# Designing a Minibinder for the Flagellar Chaperone FliS

A lone tryptophan sits near the C-terminus of FliS, a flagellar secretion chaperone from Gammaproteobacteria. It marks one part of a broad site on this target, made of several helices and a loop with exposed backbone. Our binder is a helical miniprotein of 93 residues. Everything said here about structures and binding comes from computed predictions, and nothing has been measured.

Target sequence: MNSGVRQYAVNSYKSGMVAEIEEASPHRLIQMLYEGGLQRIAIAKGALMRNQIAEKGENISRAIAIIGGLRSSLDLKQGEIAQNLDNLYEYMERRLLEANLKNDVAILDEVSGLLKEIKVAWDAVGA

Starting binder: EEEEEEESEIEKDKNAAKAFIELLKSPPVAIEAFKSISSKKKLLSHFKYIIKEELKAVLSSSSSSSEDEEEIEEAKELYAELIKAFNKLLSSD

Backbone model:
Amino acid sequence: MNSGVRQYAVNSYKSGMVAEIEEASPHRLIQMLYEGGLQRIAIAKGALMRNQIAEKGENISRAIAIIGGLRSSLDLKQGEIAQNLDNLYEYMERRLLEANLKNDVAILDEVSGLLKEIKVAWDAVGA
Amino acid sequence: EEEEEEESEIEKDKNAAKAFIELLKSPPVAIEAFKSISSKKKLLSHFKYIIKEELKAVLSSSSSSSEDEEEIEEAKELYAELIKAFNKLLSSD
């Protein structure tokens, strides 16, 4: 019987999430998008390994949407470095599409690794 | 020939991605890259979109059991509260 554990987790998530959104800086909002993207890729990988193709596709699509949001938040007029970040995100989107088409776990791991490295750099800027 | 050309372009893009990741490990480069983030309003608007997509997913997975319906209503209330908080952040800009 795991209902009590599930309800406790939901209540903890709800309380923390609302408070974070209400006081979130732009830096924290981006952290939440990276965390969400990593979570979606991890769920997709688990679903793929369990041969749950619909769940896998749904979660890859959500990861792509998160990366698209990161791209739309960029001001490309800032210069070459902003353009390179956009190119990195665009590459990740193309790789996620390929992973979804080919059911390729190795590509999911590649994108997850790239996203983790971006997040480490982002976290360090905010500290 | 065409197959080799496509693989070469993918490998070029992969190498460019890795090279930029290495540059991001340098704090001045990372600061410059992340200064390119646009206004808080664009970020909040996209975050709201993601929350709405999550709510759609919860609704589409609904079941007919009464216990499941209570959990679904609780999830709807959670996502509605998140959307309200998000809209408040947008208006307080």

At the start, binder helix 1 lies against target L88 and Y91. Helix 2 and the following loop cover the tryptophan, W122, and pair with the target backbone at S73 and D75. Helix 3 runs past target L29, L33 and I66, and helix 4 meets target M17 and I21.

Each design mutates the parent, meaning the best binder so far, and is compared with it. Mutations are always in the binder, and because they come in groups, an outcome belongs to the whole group.

## Design 1: I21V and L89I

Q: In helix 1, binder I21 touches target L88, E117 and I118. In helix 4, L89 meets target I21 and E22. What do I21V and L89I do?

A: The predicted effect is positive, and this becomes the parent. V21 gives up target I118, while I89 keeps both partners. The smaller valine may fit more easily, though the contacts show no clear gain.

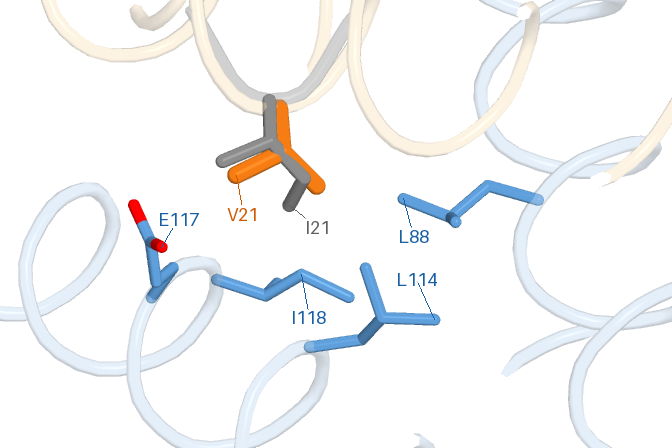
I21V beside target L88, L114, E117 and I118, with the old side chain gray, the new one orange and target residues blue. These views use one predicted model apiece and draw its polar contacts as dashes; only those that persist from model to model count as bonds in the text.

## Design 2: S38Q, E70S and F86G

Q: Binder loop residue S38 hydrogen-bonds to the backbone of target S73. In helix 4, E70 has no steady partner and F86 rests on target I21. How do S38Q, E70S and F86G fare?

A: They are expected to hurt, so the parent stays. The binder cannot be placed reliably. One possible cause is glycine, which removes a packing ring and tends to destabilize helices.

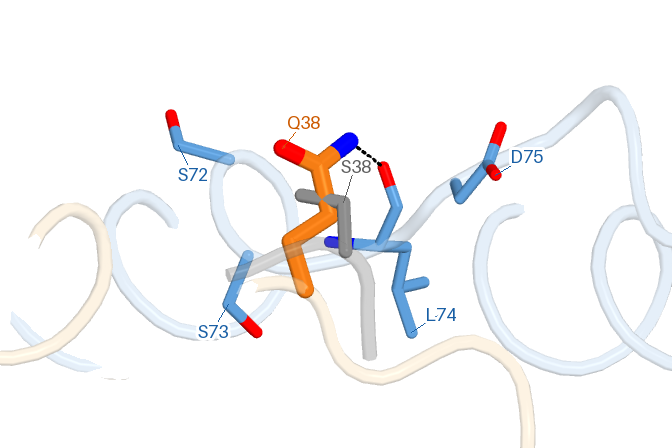
S38Q with target S72, S73, L74 and D75.

## Design 3: S38K and F47H

Q: Binder S38 pairs with target S73, and F47 in helix 3 lies against target L29, M32 and L33. What follows from S38K and F47H?

A: The pair is expected to help and is carried forward. K38 keeps the backbone pairing and reaches target D75. H47 retains the packing and adds hydrogen bonds to target Y13 and the L29 backbone, suggesting that a polar ring suits this largely hydrophobic spot.

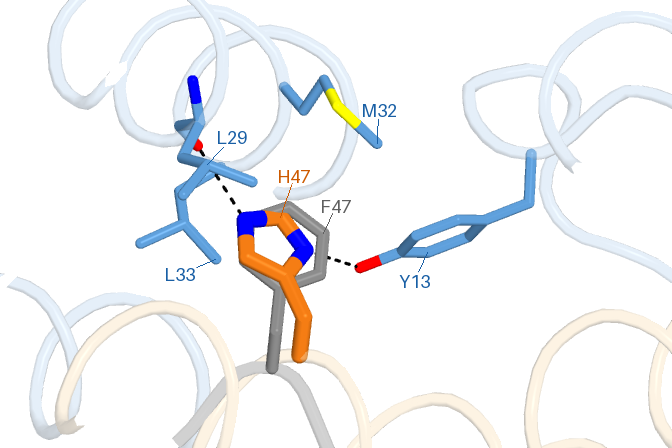
F47H among target Y13, L29, M32 and L33.

## Design 4: K42E and E53D

Q: In helix 3, binder K42 grazes target S72, while E53 has packing and a backbone hydrogen bond with target R62. Do K42E and E53D matter?

A: Their predicted effect is negative, and both are dropped. E42 has no lasting contact, and D53 only brushes R62. Aspartate may be too short to lie along the arginine.

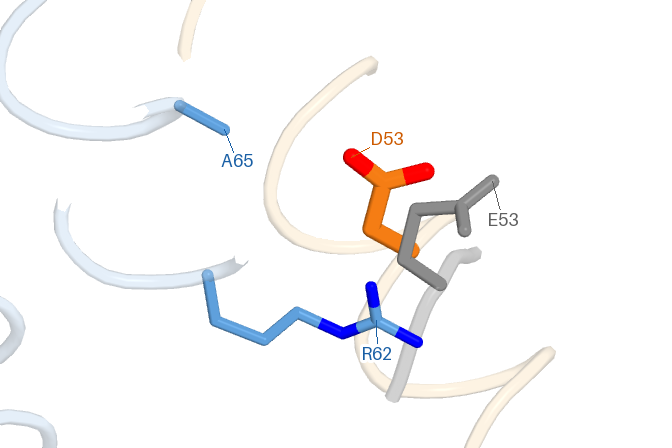
E53D near target R62 and A65.

## Design 5: H46I and I89Q

Q: Binder H46 in helix 3 hydrogen-bonds to the target backbone at A65 and G69, and I89 touches target I21 and E22. What about H46I with I89Q?

A: This design is expected to help and becomes the parent. I46 spreads across target G69, S72 and S73, while Q89 hydrogen-bonds to the target E22 backbone. Covering those small residues may be worth more than the histidine's hydrogen bonds.

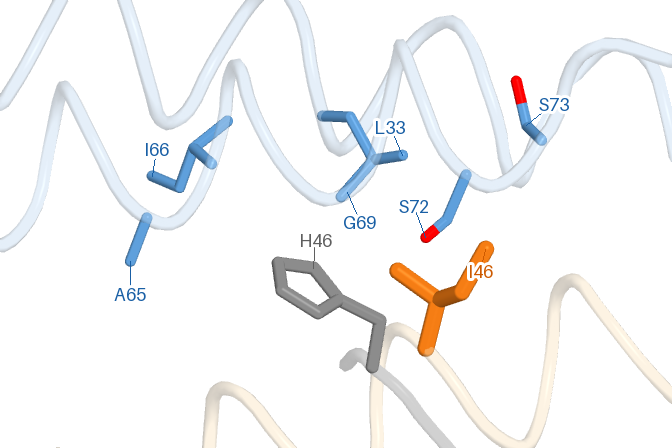
H46I with target A65, G69, S72 and S73.

## Design 6: A17G, F34Y, K42M and Y79F

Q: Binder A17 touches target Y91 and L114, F34 covers target W122 and V125, K42 meets target S72, and Y79 bonds to the target Y8 backbone. What happens with A17G, F34Y, K42M and Y79F, one in each helix?

A: The predicted effect is strongly negative, and the parent stands. The binder shifts: Y34 moves to target L85 and I118, G17 and M42 skim target I81, and F79 loses contact. Glycine may loosen helix 1, or the added hydroxyl may fit poorly near W122.

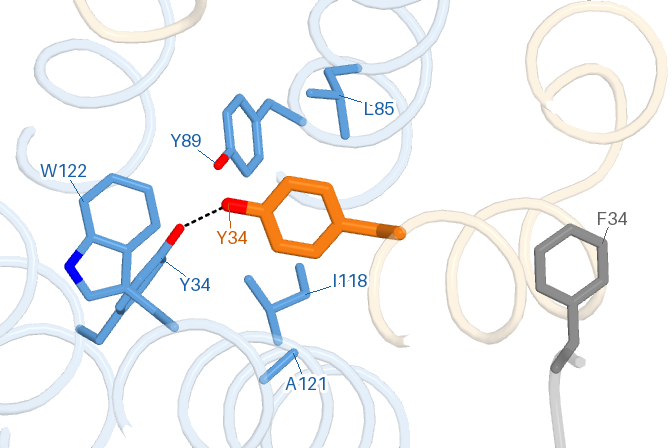
F34Y near target L85, I118 and W122, with the old binder laid onto the new pose.

## Design 7: F20I, E67M and I72V

Q: Binder F20 in helix 1 contacts target I81, N84, L85 and L88. In helix 4, E67 forms a salt bridge with target R6, and I72 touches target V5. Where do F20I, E67M and I72V lead?

A: They are expected to hurt badly and are discarded. No dependable arrangement of the complex emerges, so contacts cannot tell us why.

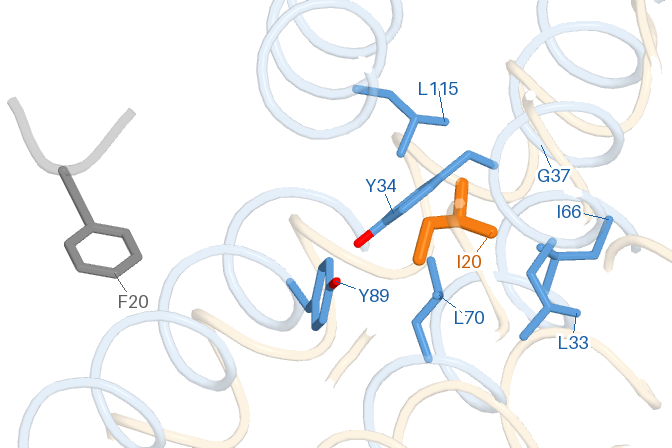
F20I laid onto the parent's pose, with target L33, I66, L70 and Y89.

## Design 8: F20S, L44Y and I46H

Q: Binder F20 spans the patch from target I81 to L88, L44 in helix 3 touches target L29, and I46 covers target G69, S72 and S73. How do F20S, L44Y and I46H compare?

A: A large negative effect is predicted, leaving the parent in place. Y44 gains hydrogen bonds to the backbone of target I21 and A24, but S20 retains only L88, and H46 leaves both serines. Lost packing plausibly outweighs the new bonds.

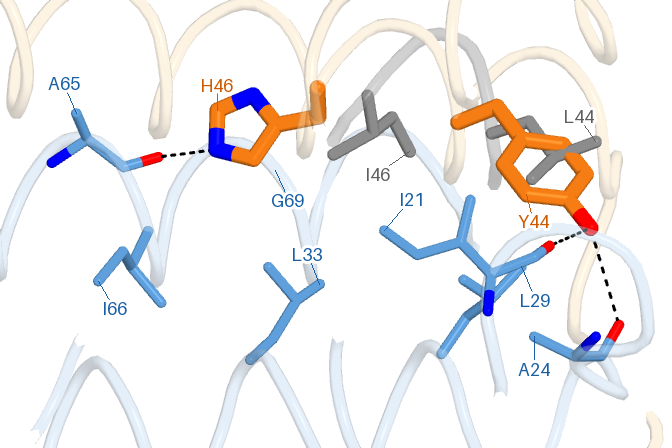
I46H and L44Y with target I21, A24, L29, A65 and G69.

## Design 9: A30E and E32I

Q: In helix 2, binder A30 lightly touches target V125, and E32 rests on target I81. What do A30E and E32I bring?

A: They are expected to hurt and are not kept. E30 lies against target A121 and V125, and I32 stays on I81, but binder I31, L43 and I46 lose contacts. A charge on this nonpolar patch may be costly.

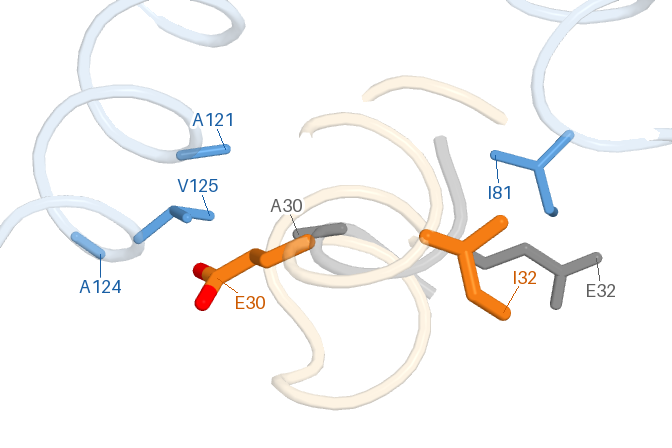
A30E and E32I beside target I81, A121 and V125.

## Design 10: I10M and L78P

Q: Binder I10 in helix 1 skims target Y91 and R95, while L78 in helix 4 contacts target K14 and S15. What is the effect of I10M and L78P?

A: The prediction is negative, so the parent remains. The binder repositions, with M10 on target Y91 and P78 on target M32, and H47 loses its bond to target Y13. Proline lacks a backbone NH and probably distorts helix 4.

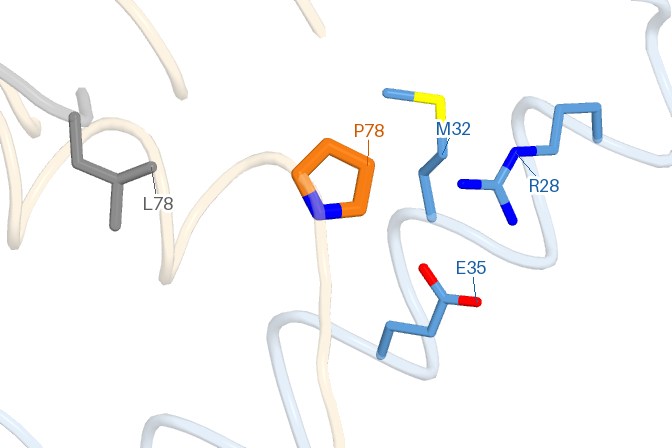
L78P near target R28, M32 and E35, with the old binder laid onto the new pose.

## Design 11: S61F and E67D

Q: Binder loop residue S61 just reaches target Y8, and E67 pairs with target R6. What comes of S61F and E67D?

A: The predicted effect is neutral, and the parent is retained. F61 settles against Y8, D67 loses the salt bridge, and binder E71 bonds to target S3. These changes may cancel, or this region may contribute little.

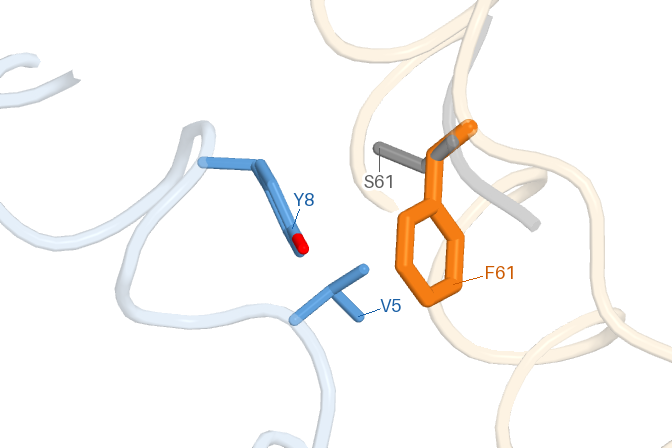
S61F with target V5 and Y8.

## Design 12: F20Y, V21H, E54Q and K88R

Q: Binder F20 and V21 share target L88, while E54 and K88 form salt bridges with target R40 and E22, respectively. How do F20Y, V21H, E54Q and K88R turn out?

A: They are expected to hurt greatly, and none is kept. The binder's placement becomes uncertain. Crowding at position 21 and the lost charge at 54 are possible causes.

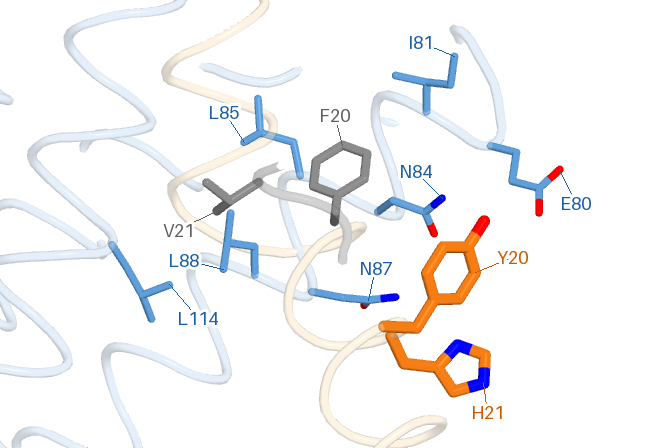
F20Y and V21H laid onto the parent's pose, near target I81, N84, L85 and L88.

## Design 13: D13Y and I46S

Q: Binder D13 in helix 1 touches target Y91 and forms a salt bridge with R94. I46 covers target G69, S72 and S73. What if we make D13Y and I46S?

A: The parent stays, because the predicted effect is sharply negative. The new tyrosine touches Y91 and R94 but cannot form a salt bridge. S46 bonds to S72 and leaves S73, and binder K38 loosens its hold on both serines. Either site could account for the decline.

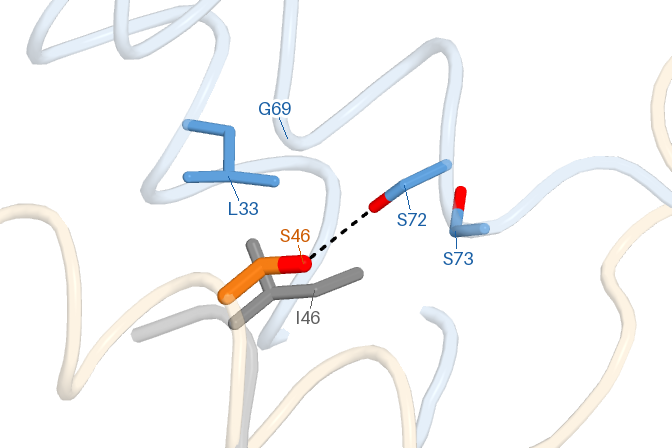
I46S beside target L33, G69, S72 and S73.

## Design 14: K25I, I50M and Y79I

Q: Binder K25 in helix 1 pairs with target E117, I50 in helix 3 touches target I66, and Y79 bonds to the target Y8 backbone. What do K25I, I50M and Y79I do?

A: They are expected to hurt severely and are set aside. The model offers no trustworthy placement. Replacing two polar contacts with isoleucines may contribute, but that is a guess.

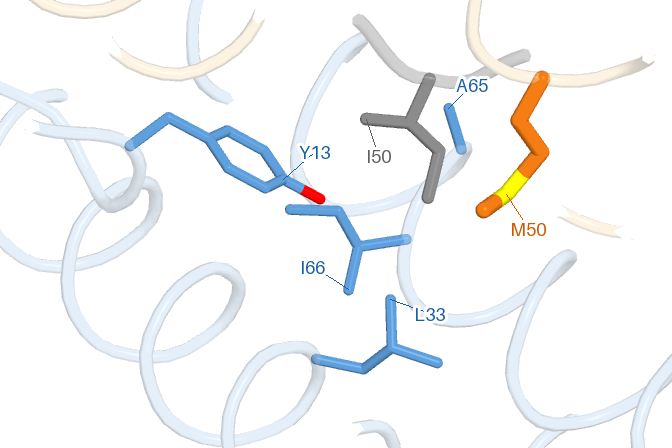
I50M laid onto the parent's pose, with target Y13, L33, A65 and I66.

## Design 15: F20Q, I50L, E74N and D93Q

Q: Binder F20 contacts target I81, N84, L85 and L88, and I50 meets target I66. Binder E74 and D93 have no steady partners. How do F20Q, I50L, E74N and D93Q fare?

A: The predicted effect is positive, giving a new parent. Q20 keeps N84 and L88, L50 adds target A65, and N74 and Q93 remain free. Leucine may fit its helix and patch better. Position 20 evidently need not be aromatic, although earlier designs mutating it might suggest so.

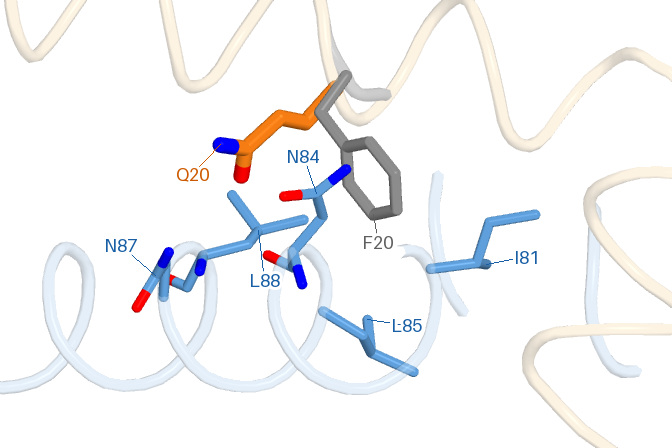
F20Q among target I81, N84, L85 and L88.

## Design 16: V21F and K38I

Q: Binder V21 touches target L88 and E117. K38 bonds to the backbone of target S72 and S73 and lies along L74 and D75. What follows from V21F and K38I?

A: The pair is expected to hurt considerably and is dropped. F21 adds target I118, but I38 trades the backbone bonds for contact with target I30, and binder K25 loses its salt bridge. The lost pairing is a likely cause, perhaps with crowding at 21.

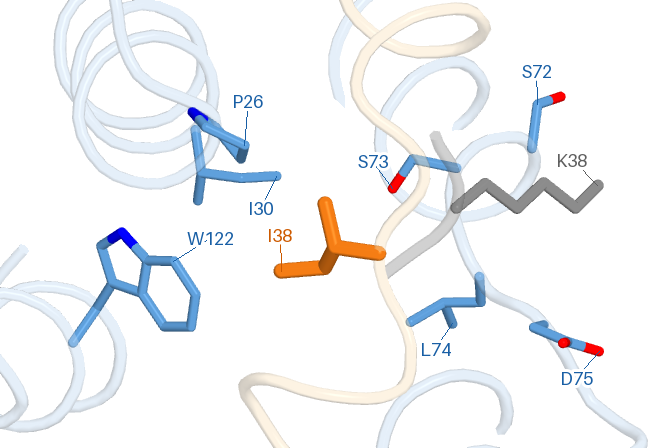
K38I with target I30, S72, S73, L74 and D75.

## Design 17: D13E, F34K and I51Y

Q: Binder D13 engages target Y91 and R94, F34 contacts target L85, A121, W122 and V125, and I51 in helix 3 touches target Y13. What about D13E, F34K and I51Y?

A: Together they are expected to help, and all are carried forward. E13 keeps the salt bridge, K34 stays on W122 and V125, and Y51 grazes target R62. Lysine's carbon chain may replace some of the ring's packing. Helix 1 may also sit better, since it gains contacts with target L114, E117 and A121.

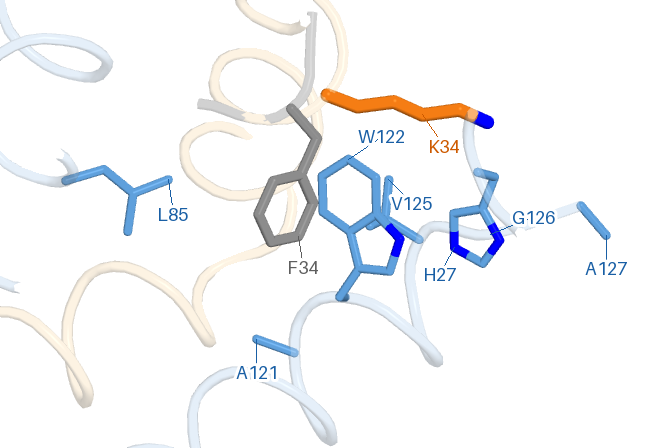
F34K beside target L85, A121, W122 and V125.

## Design 18: I37V and F86A

Q: Binder loop residue I37 nestles against target I30 and W122, and F86 rests on target I21. What do I37V and F86A change?

A: A strongly negative effect is predicted, and the parent holds. V37 keeps both partners, but the binder shifts and A86 leaves I21. As with F86G, losing the ring may unseat helix 4, though neither design isolates it.

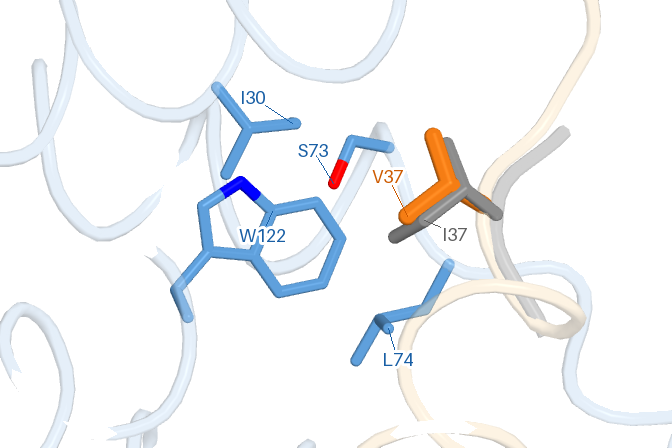
I37V with target I30, S73, L74 and W122.

## The resulting binder

Design 17 is the best overall, with predicted binding far better than at the start and a confidently modelled interface. It carries D13E, F20Q, I21V, F34K, S38K, H46I, F47H, I50L, I51Y, E74N, L89Q and D93Q.

Final binder: EEEEEEESEIEKEKNAAKAQVELLKSPPVAIEAKKSIKSKKKLLSIHKYLYKEELKAVLSSSSSSSEDEEEIENAKELYAELIKAFNKQLSSQ

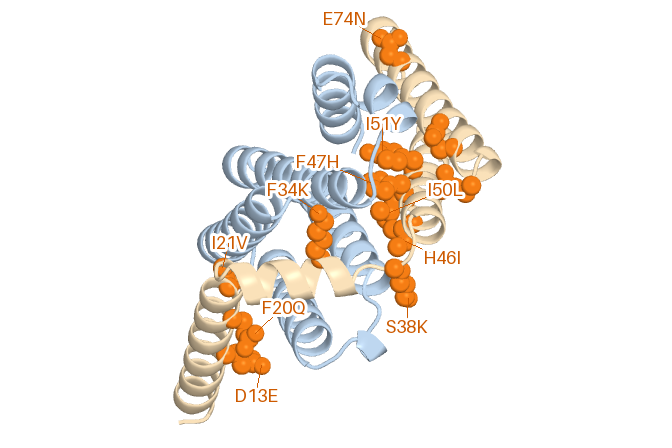
The whole final complex, with the target pale blue, the binder pale orange and side chains that differ from the start as orange spheres.

## What FliS wants from a binder

Around the binder's central loop, the predictions favor backbone pairing from positions 36 and 38 to target D75 and S73, with lysine at 38. Target W122 is covered by isoleucine at 37 and a side chain at 34 that need not be aromatic. In helix 3, they favor aliphatic residues at 43, 46 and 50, histidine at 47, and glutamate at 54 facing target R40 and R62.

In helix 1, the favored binders have an acid at 13 for target R94, a compact valine at 21 and lysine at 25 for target E117, with glutamine acceptable at 20. In helix 4, they keep phenylalanine at 86 on target I21 and glutamine at 89 beside target E22.

The predictions disfavor designs with glycine or proline in these helices, rings at 21, polar residues at 46, isoleucine at 38 or small residues at 86. Each preference is inferred from mutations made in groups, so it is tentative for any single position.